The target was a bacterial transporter, or possibly a single domain of one. Its site consisted of a largely helical surface, rich in lysine and arginine and dotted with hydrophobic side chains, together with a loop near the N-terminus. The binder was an antibody Fv.

Target sequence: MDTNKQPANRPALEGITLEMMVTQLSERIGWEAMGAAVPIRCFAHDPSIKSSLKFLRRTPWARAKVEELYLRVK

Starting design: VH: EVQLVQSGAEVKKPGSSVKVSCKASGGTFSKSEISWVRQAPGQGLEWMGVIDNDDGDADYAQKFQGRVTITADESTSTAYMELSSLRSEDTAVYYCARDLRTDDYYKEKYWGQGTLVTVSS VL: NFMLTQPHSVSESPGKTVTISCTRSSGGIRRYNVQWYQQRPGSAPTTVIYHATDRQSGVPDRFSGSIDSSSNSASLTISGLKTEDEADYYCQSYDADIYTFVFGGGTKLTVL

The predicted pose of the binder on its target:
């Protein structure tokens, strides 16, 4: 997170919202695989799109890991 | 313009409750959260809790769990903080603060003018 | 749980530069966003910096925020110091484990 704006810093993610990333990841690899790749509580305990977004919007390091995972799976 | 206008000052007796309102304008109300922060005379800022205006879920600081209730009414764009079992150490200025949310981030925080609550016997 | 430690006070002359530190006791300072608030006497706080380095709309560019991972701290730097900058400054960060926000103790800036 090196920019003053904290906006998308990866052109490959342009136009792709956090909700889209989490939704597509959960559909493609499932919550268990997401939790193995990015070990955060919201992927392991009653995971949902909504709870994940609340956590990720406030947690830059986790957001970055989810972005990396999304780009690898895509 | 984002603005937050709080209800007026209150004088309360120990053991009673107070409910402070925070009317928000500007932006989409549901795309924001409202926190409550208090400041006792001569002291620093103390976070009390937050409400997600999209679904009404609230989270509270451990110190206030069981005594504070934070609610929101989207139809009036107003959040409320109710603090019960008031004691003299609850005398403080109570602020609401609003975090605007994009789809991806919480960006900017705006503050209400503050509401003085005085608890005296 | 963690604490954010700020110096109780700092002072500096008009036109000079001051830096206010905010040290996180546990967990990485870069893991969560850091905000900085200014509070002039008798007034509500206003936001100066969010996301550790981003200026709130309307804040002069002489205010800047930074992160130093080696000291596990955030800093607010005010250059070209003006008498109107005399205020209390608070840092804030998030604890995702207990879903709560933590404020630093505040720093009184005196402009001499």
């Amino acid at each position: 997170m090196d920019t003053n704006k904290q906006p998308a810093n990866r052109p490959a993610l342009e136009g792709i919202t956090l909700e889209m990333m989490v939704t597509q990841l959960s559909e493609r690899i499932g919550w268990e695989a997401m939790g193995a790749a990015v070990p955060i509580r919201c992927f392991a305990h009653d995971p949902s799109i909504k709870s994940s977004l609340k956590f990720l919007r406030r947690t830059p390091w986790a957001r970055a890991k989810v972005e990396e995972l999304y780009l690898r799976v895509k | 313009e984002v603005q937050l206008v709080q209800s007026g000052a209150e004088v309360k007796k120990p053991g009673s409750s107070v409910k402070v309102s925070c009317k928000a304008s500007g932006g989409t109300f549901s795309k924001s959260e409202i926190s409550w922060v208090r400041q006792a005379p001569g002291q620093g800022l103390e976070w009390m809790g937050v409400i997600d205006n999209d679904d009404g879920d609230a989270d509270y600081a451990q110190k206030f769990q069981g005594r504070v209730t934070i609610t929101a009414d989207e139809s009036t764009s107003t959040a409320y903080m109710e603090l019960s079992s008031l004691r003299s150490e609850d005398t403080a200025v109570y602020y609401c603060a609003r975090d605007l949310r994009t789809d991806d981030y919480y960006k900017e925080k705006y503050w209400g003018q503050g509401t003085l609550v005085t608890v005296s016997s | 749980n963690f604490m954010l430690t700020q110096p109780h006070s700092v002072s500096e002359s008009p036109g000079k530069t001051v830096t206010i530190s905010c040290t996180r006791s546990s967990g990485g300072i870069r893991r969560y966003n850091v905000q900085w608030y200014q509070q002039r006497p008798g007034s509500a706080p206003t936001t100066v910096i969010y996301h550790a380095t981003d200026r709130q709309s309307g804040v002069p560019d002489r205010f800047s925020g930074s992160i130093d991972s080696s000291s596990n701290s955030a800093s607010l730097t005010i250059s070209g110091l003006k008498t109107e900058d005399e205020a209390d400054y608070y840092c804030q960060s998030y604890d995702a484990d207990i879903y709560t926000f933590v404020f630093g103790g505040g720093t009184k800036l005196t402009v001499l």

Residues are numbered sequentially along each chain, not by an antibody scheme. Nothing was measured at the bench; every structure and every effect on binding was a model's prediction.

At the start, heavy-chain carboxylates paired with the target's Lys50, Lys54, Arg58 and Arg63, while the light chain lay across its Phe55, Thr59, Pro60 and Trp61. Each step mutated the best design so far, the incumbent, and was judged against it.

In step 1, with heavy-chain D104T and Y106Q in place, predicted binding was weaker than for the starting design. In CDR-H3, Asp104 had formed a salt bridge with target Arg63 and a hydrogen bond to the Leu18 backbone, while Tyr106 had rested on target Arg57 and Arg58. The variant could not be placed reliably, so its contacts were unknown, and neither mutation could be blamed alone.

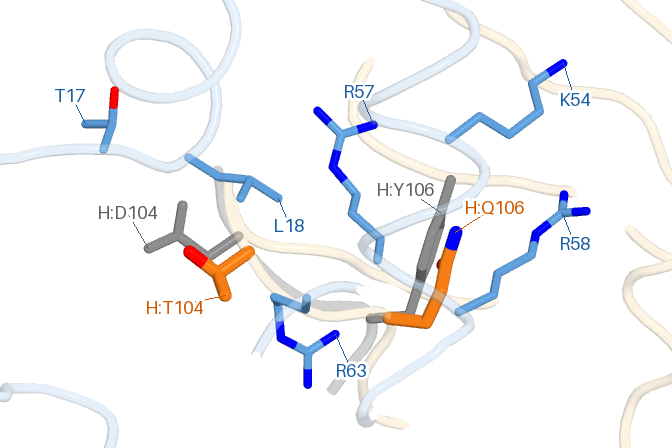
Heavy-chain D104T and Y106Q near target Leu18, Arg57, Arg58 and Arg63, with old side chains in gray, new ones in orange and target residues in blue. The close-ups each come from a single predicted structure, whose polar contacts are dashed; the text goes by what most predictions agree on, which may be fewer bonds.

Scoring light-chain R31K in step 2 suggested unchanged binding. Lysine lay against target Trp61 just as arginine had, so either long, basic side chain appeared to suit this CDR-L1 position.

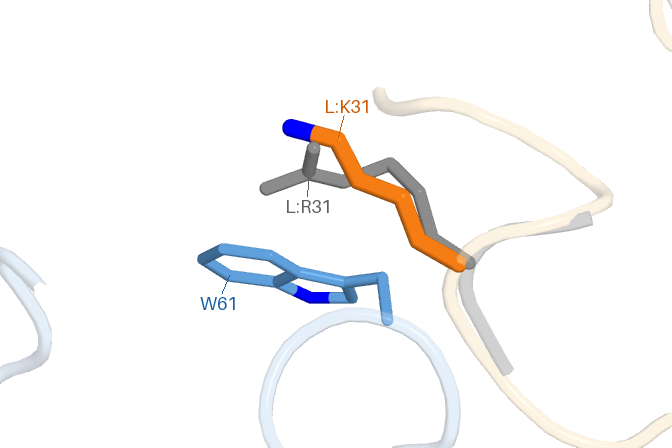
Light-chain R31K beside target Trp61.

The modelled interface for light-chain Y94D, step 3, was likely as good as the incumbent's. This CDR-L3 tyrosine had packed against target Arg58, which aspartate hardly reached. The pose shifted, however: heavy-chain Asp104 moved its salt bridge from target Arg63 to Arg57, and heavy-chain Tyr105 met target Pro60, perhaps offsetting the loss.

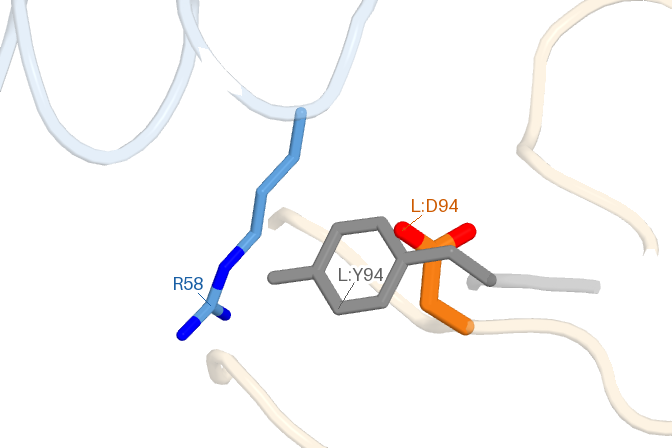
Light-chain Y94D beside target Arg58.

With light-chain R31L and H51R in step 4, binding was predicted to weaken. Leu31 still touched target Trp61, Arg51 in CDR-L2 gained hydrogen bonds to target Gln6, and heavy-chain Asp54 paired with target Lys50. These contacts did not explain the decline.

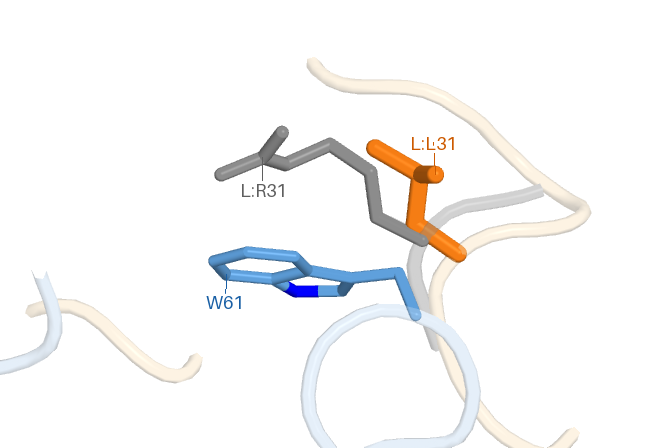
Light-chain R31L beside target Trp61.

Step 5 combined heavy-chain Y106R with light-chain A96L, and scoring suggested far poorer binding. No dependable pose emerged. An arginine in place of the ring beside target Arg57 and Arg58 may have been repelled, and leucine may have fitted poorly where alanine had met target Phe55, but the two effects could not be separated.

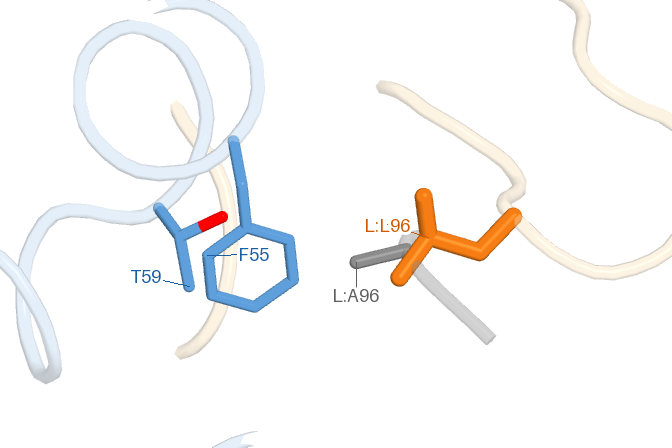
Light-chain A96L near target Phe55 and Thr59.

For light-chain T53L in step 6, the computed interface was probably on a par with the incumbent's. Threonine had only grazed target Asn4, and leucine only grazed Asp2, so this CDR-L2 position had little to lose and gained little.

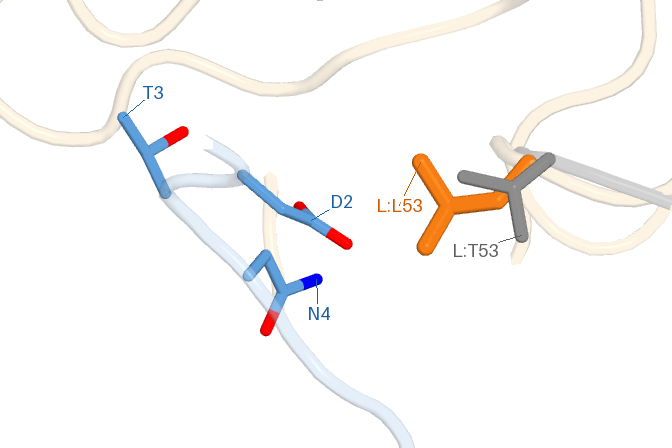
Light-chain T53L near target Asp2, Thr3 and Asn4.

With light-chain A96N and Y99E in step 7, expected binding stayed about the same. Asn96 kept the packing against target Phe55, while Glu99 gave up a marginal contact with target Arg41. Elsewhere, light-chain Asp54 picked up a salt bridge to target Lys5, without evident net benefit.

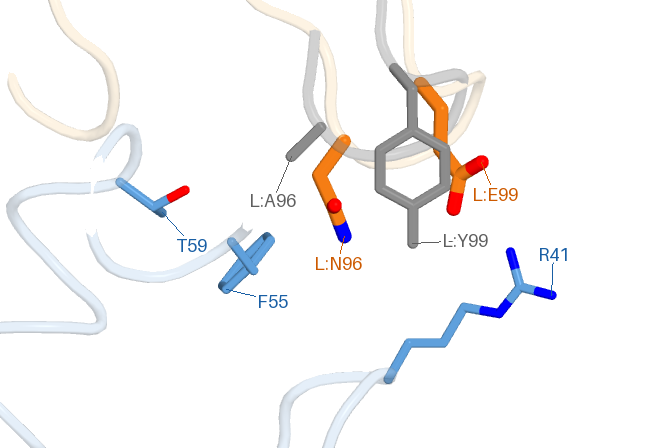
Light-chain A96N and Y99E near target Arg41, Phe55 and Thr59.

Scoring of step 8, heavy-chain D55K with R101E, pointed to poorer binding. Asp55 in CDR-H2 had bridged target Lys50 and Lys54, so a lysine there plausibly met repulsion. Arg101 had packed against target Arg57 despite their like charges, and glutamate might have looked the better partner. With both charges reversed and no trustworthy pose, its own effect remained unknown.

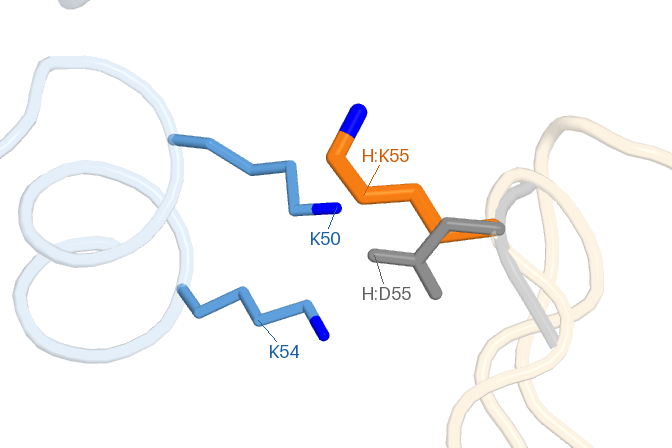
Heavy-chain D55K near target Lys50 and Lys54, with the variant laid onto the earlier design's pose.

The predicted interface for light-chain D54S, step 9, likely equalled the incumbent's. Neither aspartate nor serine held a lasting contact with the target in this comparison, consistent with a position on the rim.

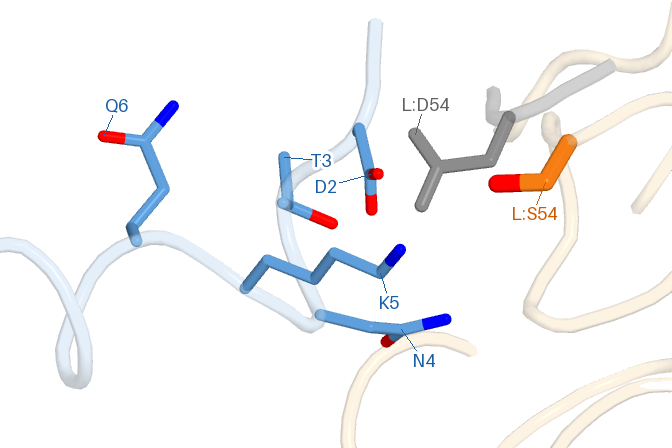
Light-chain D54S and the target stretch from Asp2 to Gln6.

With heavy-chain D104Y and light-chain H51R in step 10, modelled binding was much as before. Tyr104 exchanged the salt bridge to target Arg63 for packing against Thr17, Leu18 and Met21 and a hydrogen bond to the Ile16 backbone. Light-chain Arg51 came close to the like-charged target Arg63, so gains and penalties may have cancelled.

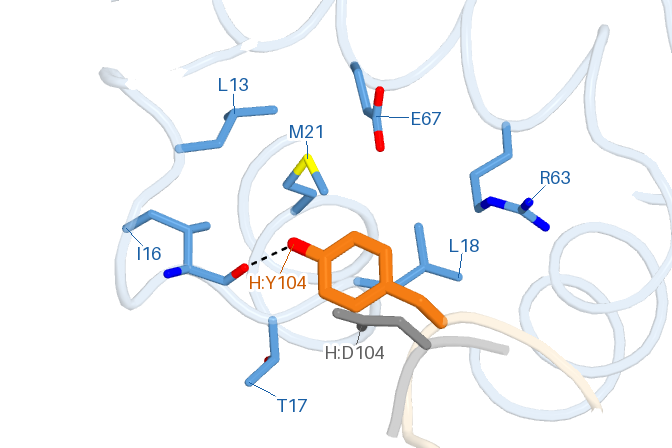
Heavy-chain D104Y among target Ile16, Thr17, Leu18, Met21 and Arg63.

Scoring light-chain H51R with D97E in step 11 indicated no real change in binding. Arg51 hydrogen-bonded to target Gln6, while Glu97 lost the backbone hydrogen bond that aspartate had made to target Arg41. Since H51R had now appeared in two neutral pairs, R31L became the likelier cause of the decline in step 4, though it was never tested alone.

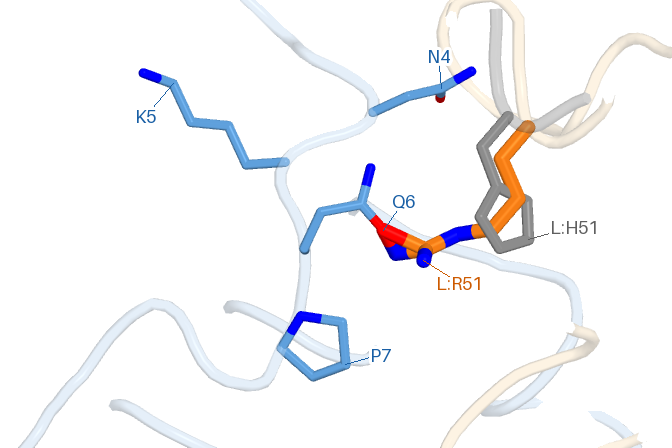
Light-chain H51R near target Asn4, Lys5, Gln6 and Pro7.

For heavy-chain D99I in step 12, the modelled interface was likely no better or worse than the incumbent's. Asp99 in CDR-H3 had only brushed target Arg58, and isoleucine made no stable contact, so little was given up.

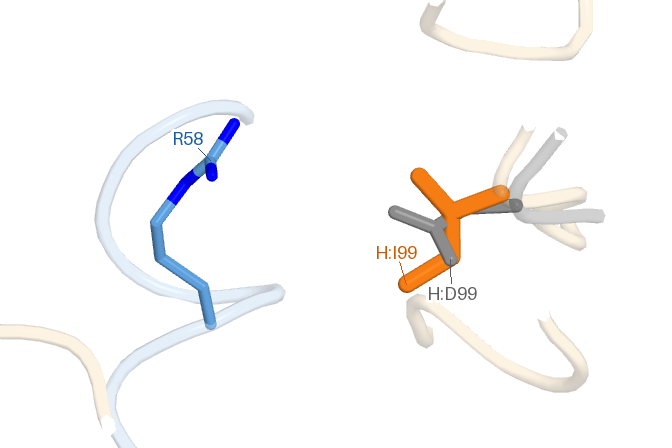
Heavy-chain D99I near target Arg58.

With heavy-chain Y106H in step 13, predicted binding was weaker. Histidine still lay against target Arg57 and Arg58, but its smaller, less electron-rich ring probably made a poorer partner for their guanidinium groups. This single mutation isolated the value of Tyr106, and suggested that its loss had also contributed in steps 1 and 5.

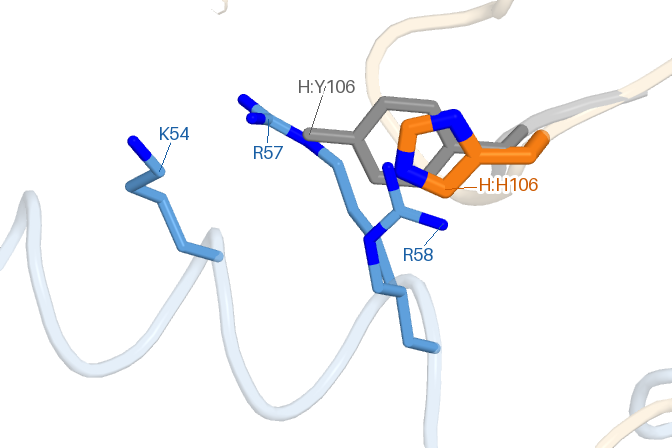
Heavy-chain Y106H beside target Lys54, Arg57 and Arg58.

Scoring heavy-chain D57T with D104W in step 14 suggested better binding. Thr57 held target Lys54 by a hydrogen bond in place of a salt bridge. Trp104 spread across target Thr17, Leu18, Met21, Arg63 and Glu67, and the neighbouring heavy-chain Asp103 gained contacts with Leu18, although it also approached the like-charged Glu19. Broader burial may have outweighed the lost ion pairs, but neither mutation was isolated. Both were carried forward in the new incumbent.

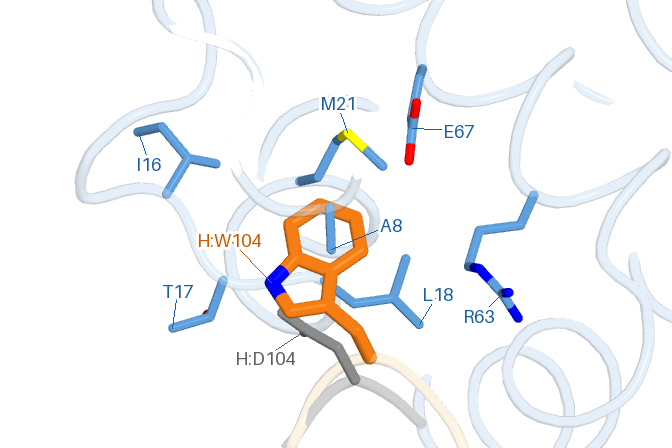
Heavy-chain D104W among target Thr17, Leu18, Met21, Arg63 and Glu67.

The computed interface for heavy-chain D99E with W104T, step 15, was likely better than the new incumbent's. Thr104 kept only the packing against target Arg63, but Glu99 formed a salt bridge with target Arg58. Light-chain Tyr94 and Tyr99 also gained hydrogen bonds to Arg58, the former to its backbone, and Tyr99 settled against target Lys54. A closer fit around Arg58 may have repaid the loss of the indole, whichever mutation allowed it. This variant became the incumbent.

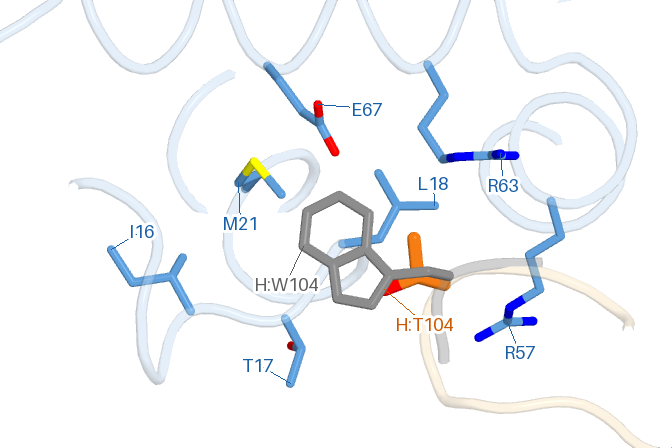
Heavy-chain W104T near target Thr17, Leu18, Met21, Arg57 and Arg63.

With light-chain A96F and D97Q in step 16, binding was expected to be weaker. Phe96 reached target Lys54 as well as Phe55, and position 97 remained peripheral, but light-chain Tyr99 lost its hold on target Lys54 and Arg58. The bulky new ring may have displaced a more useful neighbour.

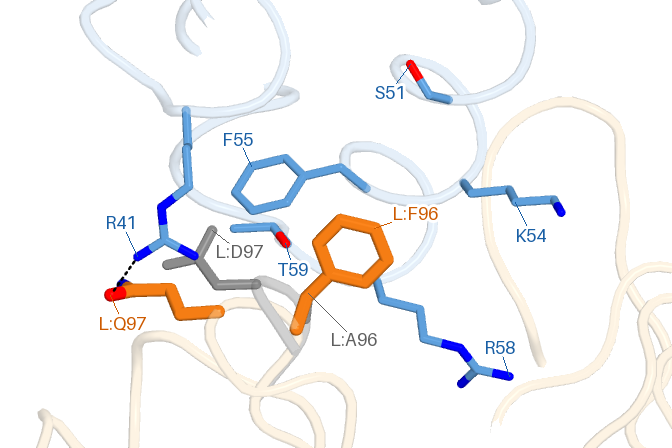
Light-chain A96F and D97Q near target Arg41, Lys54, Phe55 and Arg58.

Scoring heavy-chain D55F in step 17 pointed to better binding. Phenylalanine gave up the salt bridge to target Lys50 but still packed against it, plausibly favoured by the lysine's aliphatic stem or a cation–π interaction. Across the interface, light-chain Arg31 gained a backbone hydrogen bond to target Trp61, and light-chain Thr53 and Asp54 engaged target Lys5, so part of the benefit may have been indirect. The mutation was kept in the incumbent.

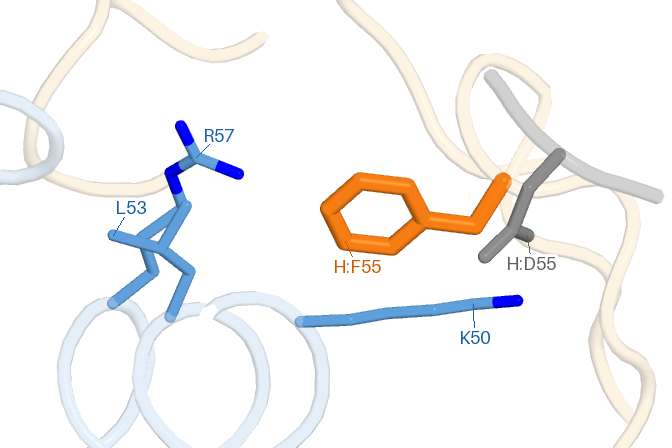
Heavy-chain D55F near target Lys50, Leu53 and Arg57.

For heavy-chain E99D with light-chain R30G in step 18, the predicted interface was likely level with the incumbent's, and neither mutation was kept. Asp99 retained the salt bridge to target Arg58, suggesting that glutamate's extra length was unnecessary in this background. Gly30 shed only glancing contacts with target Asp2, Thr3 and Asn4, and light-chain Thr53 lost its hydrogen bond to target Lys5 at no apparent cost.

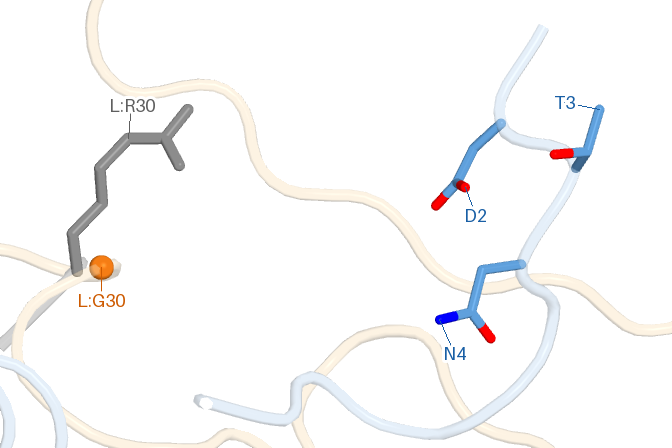
Light-chain R30G near target Asp2, Thr3 and Asn4.

The highest-ranked variant of the series was therefore that of step 17, carrying heavy-chain D55F, D57T, D99E and D104T with an unchanged light chain. Its predicted binding was far better than the starting design's, and its interface was modelled with confidence.

Final design: VH: EVQLVQSGAEVKKPGSSVKVSCKASGGTFSKSEISWVRQAPGQGLEWMGVIDNDFGTADYAQKFQGRVTITADESTSTAYMELSSLRSEDTAVYYCARELRTDTYYKEKYWGQGTLVTVSS VL: NFMLTQPHSVSESPGKTVTISCTRSSGGIRRYNVQWYQQRPGSAPTTVIYHATDRQSGVPDRFSGSIDSSSNSASLTISGLKTEDEADYYCQSYDADIYTFVFGGGTKLTVL

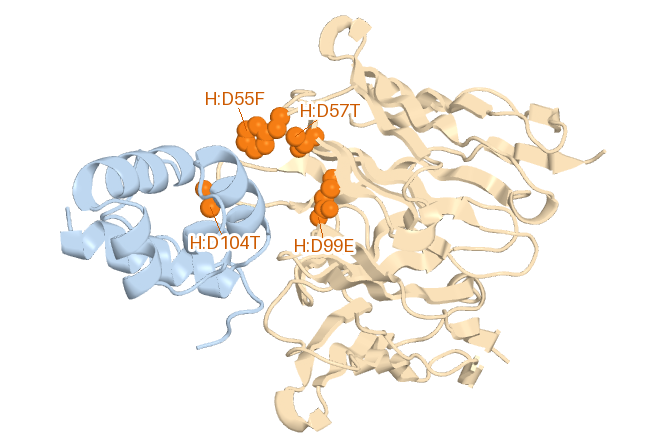
The whole final complex, with the target in pale blue, the binder in pale orange and the side chains that differ from the start as orange spheres.

Taken together, the predictions favoured a binder that enclosed target Arg58 with both acids and aromatic rings. Heavy-chain Glu33 and either glutamate or aspartate at heavy-chain 99 supplied the charge, while heavy-chain Tyr106 and light-chain Tyr94, Tyr99 and Phe101 supplied the walls. Tyr106 had the firmest support, since every variant lacking it ranked lower.

The basic surface did not call for an acid at every contact. Phenylalanine was preferred to aspartate at heavy-chain 55, against target Lys50, and threonine served at heavy-chain 57, with heavy-chain Asp59 pairing with target Lys54 in the final model. Heavy-chain 104 accepted tryptophan or threonine in improved variants, though always alongside another mutation. On the light chain, the models were consistent with a long, basic residue at 31 against target Trp61 and a small one, alanine or asparagine, at 96 against target Phe55.

The predictions argued against replacing heavy-chain Tyr106 and, more tentatively because the mutations came in pairs, against lysine at heavy-chain 55, leucine at light-chain 31 and bulky hydrophobic residues at light-chain 96. Mutations facing the target's N-terminal loop brought no predicted gain, even when they added hydrogen bonds.